The target is ribosomal protein S18 acetylase RimI, from Bacillota.

Target sequence: MNIRFGEENDYLQLAELKWLHMEEDDMDYNEINLLGVDRQVFISEYVSFLKMNSSYQIFVAEEDGSIISAMFICIIPKLPKPNRKSESIAYLTSVYTRKEYRNKEIGSKLLAFIKDYAIKQKCELLFVWPSDKSVHWYERNGFSNENEIYECGLLGE

Starting nanobody, numbered sequentially rather than by an antibody scheme: QVQLVESGGGLVQPGGSLRLSCAASGSVEDISVMGWYRQAPGEQRESVASMFLNGNEDYADSVKGRFTISRDNAKNTVALQMNSLKPEDTAVYYCHAFAILDRRITEYWGQGTQVTVSS

Predicted starting complex, target first:
Amino acid sequence: MNIRFGEENDYLQLAELKWLHMEEDDMDYNEINLLGVDRQVFISEYVSFLKMNSSYQIFVAEEDGSIISAMFICIIPKLPKPNRKSESIAYLTSVYTRKEYRNKEIGSKLLAFIKDYAIKQKCELLFVWPSDKSVHWYERNGFSNENEIYECGLLGE
Amino acid sequence: QVQLVESGGGLVQPGGSLRLSCAASGSVEDISVMGWYRQAPGEQRESVASMFLNGNEDYADSVKGRFTISRDNAKNTVALQMNSLKPEDTAVYYCHAFAILDRRITEYWGQGTQVTVSS
């Protein structure tokens, strides 16, 4: 198993993995992520997004040429403050480990590296919106629900 | 290149204590998170404790309150103080570190040290 940054040659596999993630979420949470969506169109658009946007840092664990776990962070710069101690926060997203590779510390090992990477990038906070099934996994990995975030839904009806 | 050398394992009675140490040498400026894993016979290797560059510590649920990780920044040494040891803590303990140079991520493992908790 090899832990590394994701690269352009990975984008097709990452898009396929995102589709698998969405299939699992639709089944697990009765969601509609895939309703009315053509798989090949989604894959093409996802790959194009990654090629055109450098906002996300990509981290993968691979085995025998297959990506088995992937995680993305977006580092968001903060406006400067007097007596500045940090420069950014990091948004963790699209966290997925293939079902057959779960409970083997693969995701936790990858997340440990990402946490220290974010520290090196002068991030003061790494945050995520966890799925219901993943809450305890995040807690075991040092996340807590101690920050108050106020949300205003913008999608309407 | 980084080399990790563990020491401090051994045999101890339940309720006893041991202190493991891991010294890193070589390209130590490239080292990221350091920590300890363990593997009992027939089990998968599991994370025990991690020390991040900012001093944050993570612990497996099974060792919280009993184990303490610490770091000597000057020597790139991490230690694991293991108190209130239980038979379930019997395992080979491995030092682990990530390193990064020029966007290449490398994992380093020590050769392991046996910890046996037996009455």

All structures and outcomes here are computed predictions, and none has been checked by experiment.

## Mutant 1: D58I

Problem: The nanobody's D58, in CDR2, forms a salt bridge with target K115. What happens when D58I replaces the acid with a branched hydrocarbon?

Solution: Predicted affinity is far lower, and the starting design remains the incumbent, the best so far. No reliable binding pose emerges. Isoleucine cannot pair with the lysine's charge, so the lost salt bridge is the likely cause.

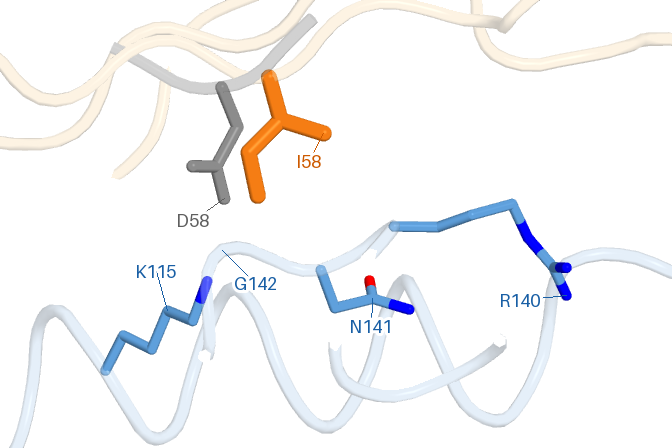
D58I is shown with target K115, R140, N141 and G142, with the old side chain in gray, the new one in orange and target residues in blue. Dashes in these pictures mark polar contacts in a single prediction; the text follows the consensus of the predictions, so the two can differ.

## Mutant 2: L101T

Problem: L101, in CDR3, has no consistent contact with the target. How does the smaller, more polar side chain of L101T fare?

Solution: The substitution is predicted to be strongly deleterious and is dropped. The nanobody can no longer be placed with confidence, a result that direct contacts do not explain.

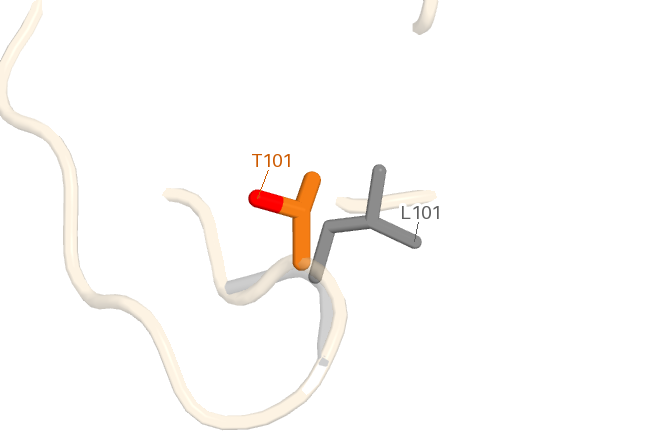
L101T is shown, with no target residue near enough to draw.

## Mutant 3: N56V

Problem: N56, in CDR2, also lacks a lasting target contact. Does it matter if N56V makes it hydrophobic?

Solution: Predicted affinity decreases sharply, so N56 stays. The mutant's pose is uncertain. With no contact to lose, the cause may lie in how valine affects the shape of the loop.

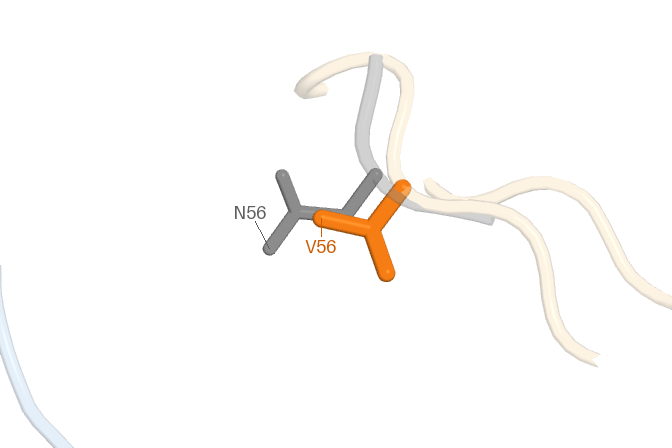
N56V is shown, with no target residue within drawing range.

## Mutant 4: V33R

Problem: V33, in CDR1, rests against target D116 and hydrogen bonds to it through the backbone. What comes of V33R, which puts a positive charge beside that acid?

Solution: It is computed to be highly unfavorable and is discarded. No convincing complex forms. The charges are complementary, but arginine is probably too long for a place where the backbone already meets the target.

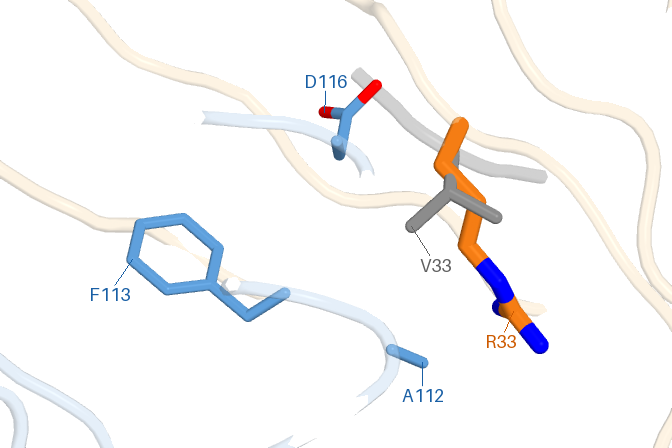
V33R appears alongside target A112, F113 and D116.

## Mutant 5: S32P

Problem: Next door in CDR1, S32 also hydrogen bonds to target D116. What does the rigid ring of S32P do here?

Solution: The mutant is far inferior by the score, and the incumbent stands. Its binding mode is unresolved. Proline lacks both the hydroxyl and the backbone NH of serine, so it likely forfeits the hydrogen bond and may also bend the loop.

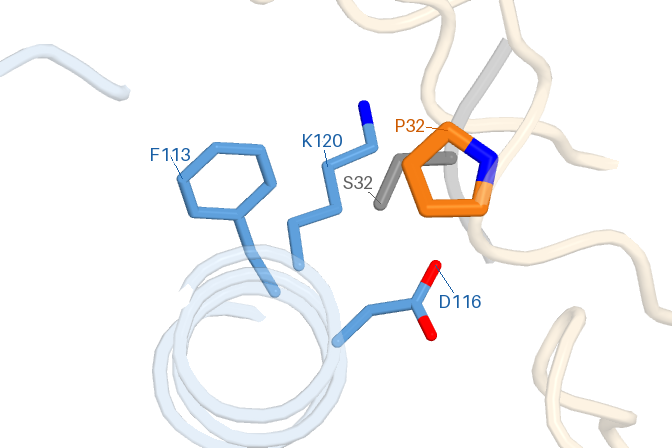
S32P is laid onto the earlier design's pose, with target F113, D116 and K120.

## Mutant 6: I100L

Problem: I100, in CDR3, lies against target F5, on a strand, and F113, on a helix. I100L only moves the side chain's branch point. Does that register?

Solution: Predicted affinity is much higher, and this mutant becomes the incumbent. L100 retains target F5 and F113 and also reaches Y117. Branching farther from the backbone appears to fit this aromatic patch better without adding volume.

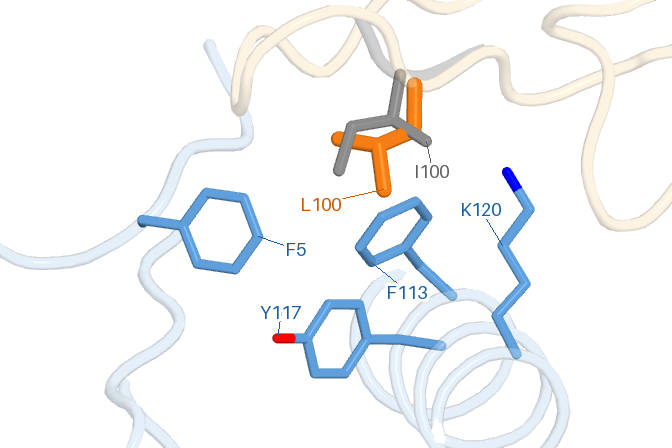
I100L is shown among target F5, F113, Y117 and K120.

## Mutant 7: L101T

Problem: With L100 now beside it in CDR3, L101 still makes no regular target contact. What does L101T do in this setting?

Solution: Predicted affinity increases, making I100L/L101T the incumbent. T101 has no persistent target contact either, so the interface offers no direct explanation. The same substitution was computed to be very unfavorable beside I100, which suggests that these neighbors jointly influence the loop's conformation.

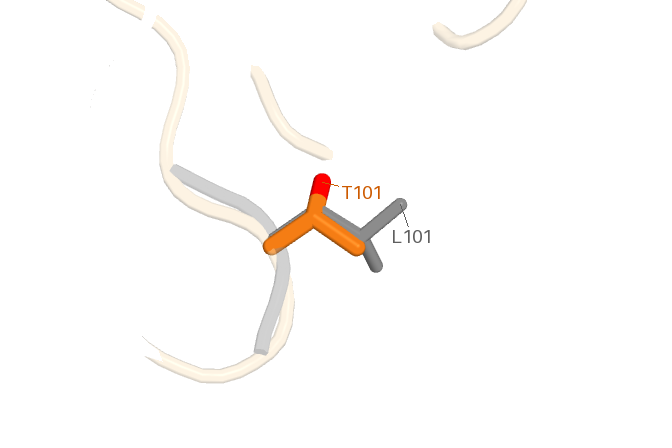
L101T is shown, with no target residue close enough to include.

## Mutant 8: N54E

Problem: N54, in CDR2, leans on I119 in the target helix. How does N54E, longer and negatively charged, compare?

Solution: Its predicted affinity is far lower than the incumbent's, so it is set aside. No dependable pose is found. A carboxylate is a poor partner for isoleucine, though the loss of asparagine's particular geometry may matter as much.

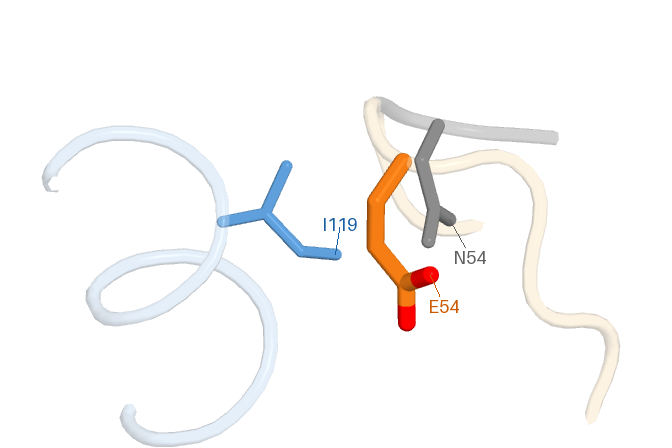
N54E is superimposed on the earlier design's pose, beside target I119.

## Mutant 9: N54L

Problem: N54L gives the same binder position a hydrophobic side chain of roughly asparagine's shape. What is the effect next to target I119?

Solution: This too is predicted to be strongly deleterious, and N54 stays. The pose is again uncertain. Since leucine should suit an isoleucine neighbor, asparagine may have a structural job, perhaps supporting the CDR2 turn.

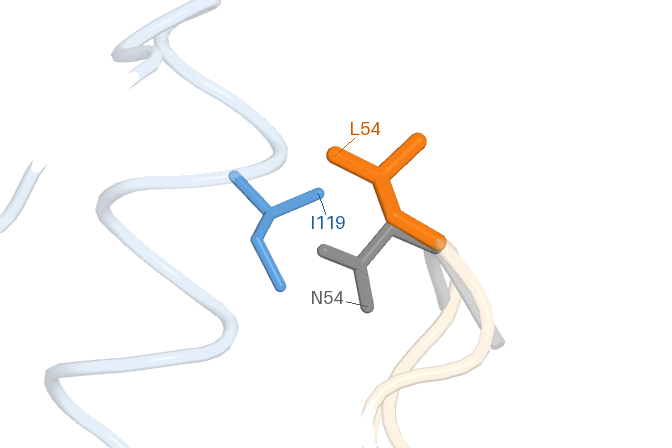
N54L is laid onto the earlier design's pose, beside target I119.

## Mutant 10: V33R

Problem: In the I100L/L101T incumbent, V33 still contacts target D116 and makes its backbone hydrogen bond. How does V33R fare with the altered CDR3?

Solution: Predicted affinity again decreases steeply, and valine is retained. The mutant finds no well-defined placement. Seeing this in both backgrounds supports the idea of a local shortage of room.

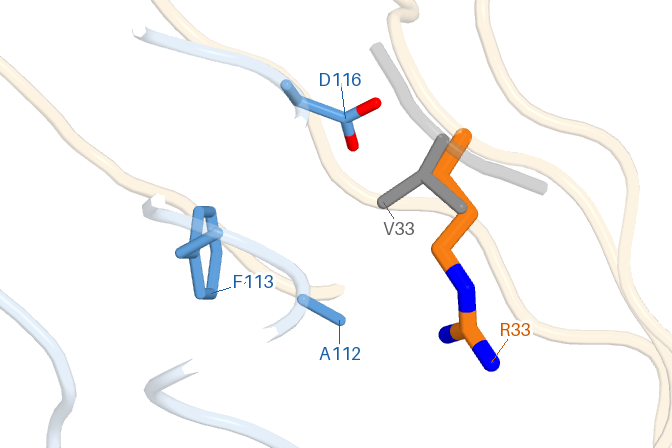
V33R is shown with target A112, F113 and D116.

## Mutant 11: F98D

Problem: F98, in CDR3, nestles against target I3, K109 and F113. What follows when F98D trades the ring for an acid near that lysine?

Solution: The trade is computed to be very unfavorable and is not kept. No trustworthy pose results. Any attraction to target K109 probably cannot repay the lost hydrophobic packing and the cost of burying a charge beside I3 and F113.

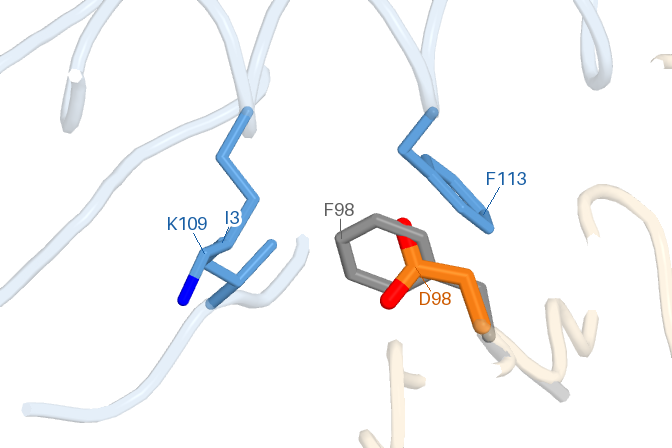
F98D is overlaid on the earlier design's pose, with target I3, K109 and F113.

## Mutant 12: D30W

Problem: D30, in CDR1, only grazes target K120. What happens when D30W installs a large aromatic side chain?

Solution: By the score, the mutant is far inferior, and D30 stays. W30 contacts target F113, D116, Y117 and K120, and binder V33 picks up target A112. However, binder L100 loses target F113 and Y117, and binder D61 loses its contact with target R140. Tryptophan seems to compete with L100 for the same patch, so its new contacts may displace more useful ones.

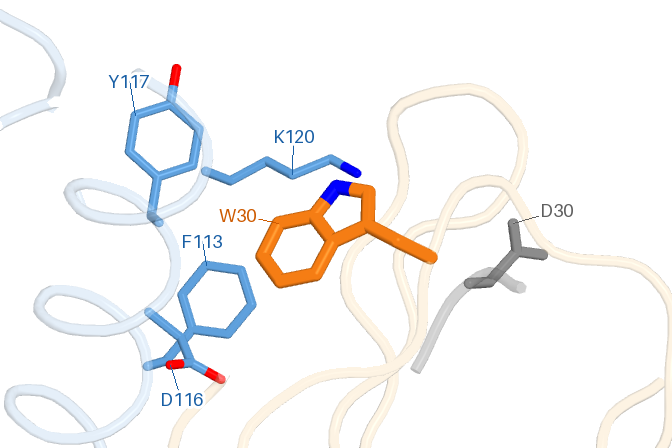
D30W appears with target F113, D116, Y117 and K120.

## Mutant 13: F52R

Problem: In the incumbent, F52 of CDR2 lies across target A112, K115 and D116. How does F52R, long and positively charged, suit that stretch of helix?

Solution: Predicted affinity is much lower, leaving the incumbent unchanged. The complex has no clear arrangement. The phenyl ring likely covers nonpolar parts of the helix surface, whereas arginine would give up that fit and bring a like charge toward target K115.

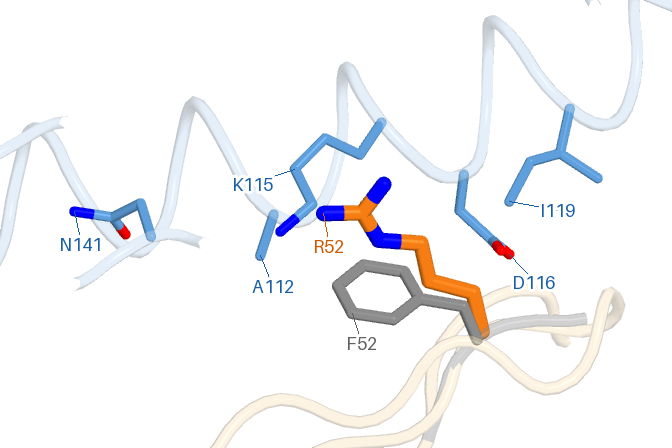
F52R is laid onto the earlier design's pose, with target A112, K115, D116, I119 and N141.

## Mutant 14: L100F

Problem: The binder's L100 touches target F5, F113 and Y117. What does L100F achieve by setting another ring among these aromatics?

Solution: It is predicted to be markedly deleterious, so leucine remains. F100 contacts target F113, Y117 and K120 but leaves F5. Elsewhere, binder S32 loses its hydrogen bond to target D116, while binder R103 and D61 part from target F5 and R140, respectively. The ring is probably too bulky to fit without disturbing its surroundings.

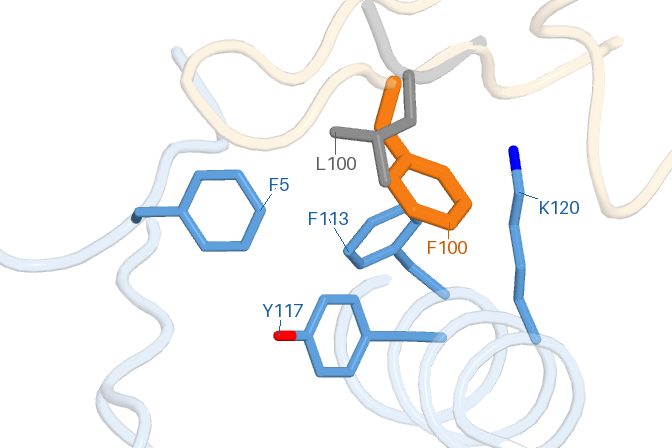
L100F is shown among target F5, F113, Y117 and K120.

## Mutant 15: N54S

Problem: The binder's N54 still sits against target I119. What if N54S keeps the position polar but shortens it?

Solution: Predicted affinity decreases greatly, and the mutant is dropped. The nanobody shifts, with S54 touching target K115 and making a backbone hydrogen bond to D116. Binder E29 and I31 gain backbone hydrogen bonds to target K120, and binder V33 meets target F113. But V33 loses both its packing and its hydrogen bond with target D116, and binder F52 leaves target K115. Asparagine may help hold CDR2 in register along the helix.

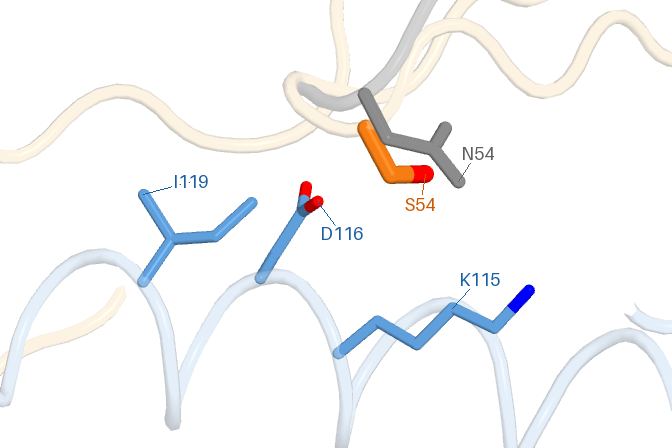
N54S is shown with the old binder laid onto the new pose, near target K115, D116 and I119.

## Mutant 16: I31N

Problem: I31, in CDR1, makes only glancing contact with target K120. How does the polar amide of I31N fare?

Solution: The substitution is computed to be strongly unfavorable, and I31 is kept. The pose becomes unreliable. So light a contact hardly explains this; isoleucine may instead brace CDR1 from within, positioning binder S32 and V33.

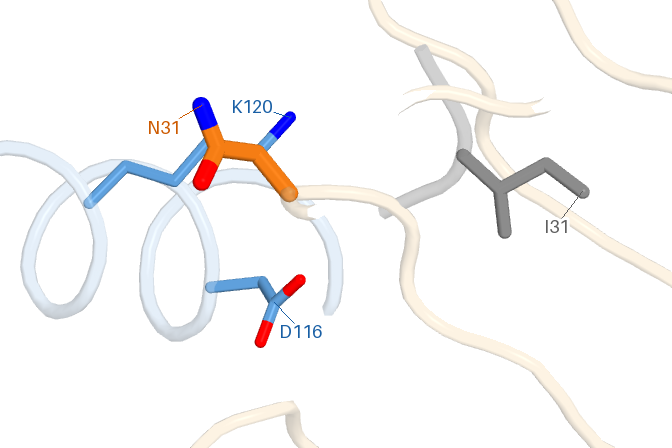
I31N is superimposed on the earlier design's pose, with target D116 and K120.

## Mutant 17: L53T

Problem: L53, in CDR2, touches target D116 and K120 and makes a backbone hydrogen bond to D116. What does L53T, smaller and bearing a hydroxyl, change?

Solution: Predicted affinity is higher, and I100L/L101T/L53T becomes the incumbent. T53 preserves those contacts and adds a side-chain hydrogen bond to target D116, although binder D61 no longer touches target R140. A hydroxyl likely suits this charged spot because it helps satisfy a carboxylate that binding shields from water.

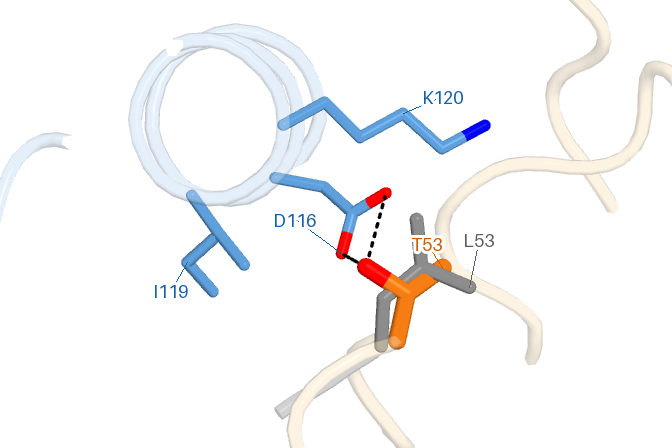
L53T appears beside target D116, I119 and K120.

## Mutant 18: N54S

Problem: The binder's N54 now has T53 as its neighbor and still contacts target I119. What does N54S do in this version of CDR2?

Solution: The mutant is far inferior by the score, and the incumbent holds. This time no credible pose appears. With glutamate, leucine and serine all disfavored, the position seems to depend on asparagine's own shape or backbone preferences.

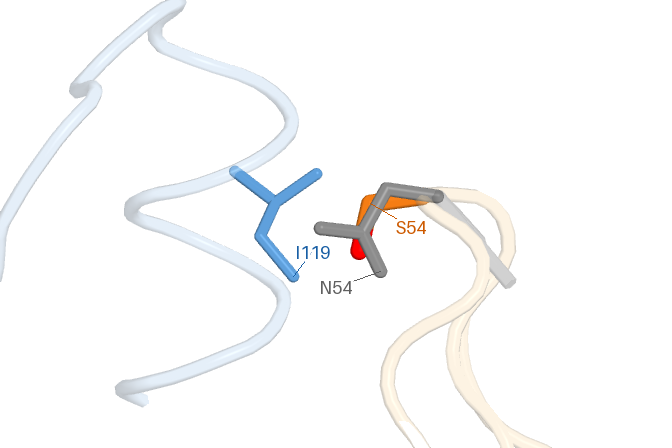
N54S is laid onto the earlier design's pose, beside target I119.

## What RimI wants from a binder

The best design overall is L53T/I100L/L101T. Its predicted affinity is far higher than the starting nanobody's, and its interface is modelled with confidence.

Final sequence: QVQLVESGGGLVQPGGSLRLSCAASGSVEDISVMGWYRQAPGEQRESVASMFTNGNEDYADSVKGRFTISRDNAKNTVALQMNSLKPEDTAVYYCHAFALTDRRITEYWGQGTQVTVSS

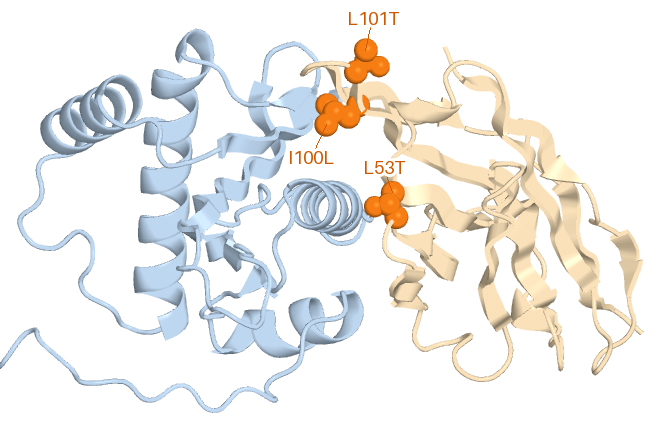
The whole final complex is shown with the target in pale blue, the binder in pale orange and the side chains that differ from the start as orange spheres.

The predictions favor compact hydrogen-bonding groups around target D116: binder S32, the backbone at V33, and both backbone and hydroxyl at T53. Along the same helix, they favor the ring of binder F52 over target A112, K115, D116 and I119, an asparagine at binder 54 beside target I119, and an acid at binder 58 for target K115. In the final model, binder I31 also makes a backbone hydrogen bond to target K120.

CDR3 covers the hydrophobic surface where helix meets strand. The predictions favor keeping the ring of binder F98 against target I3, K109 and F113, and they prefer leucine to isoleucine or phenylalanine at binder 100, spanning target F5, F113 and Y117. Binder R103 and I105 extend the packing over target F5, while binder H96 touches target K109 and binder E107 forms a salt bridge with it, though none of these was varied. Threonine at binder 101 is favored only once L100 is present.

The predictions disfavor introducing charge at binder 33, 52 or 98, removing it at 58, placing proline at 32, and crowding the aromatic patch with large rings at 30 or 100. They also favor keeping binder I31 and N56 over the replacements tried: a side chain with little or no target contact is not necessarily free to change.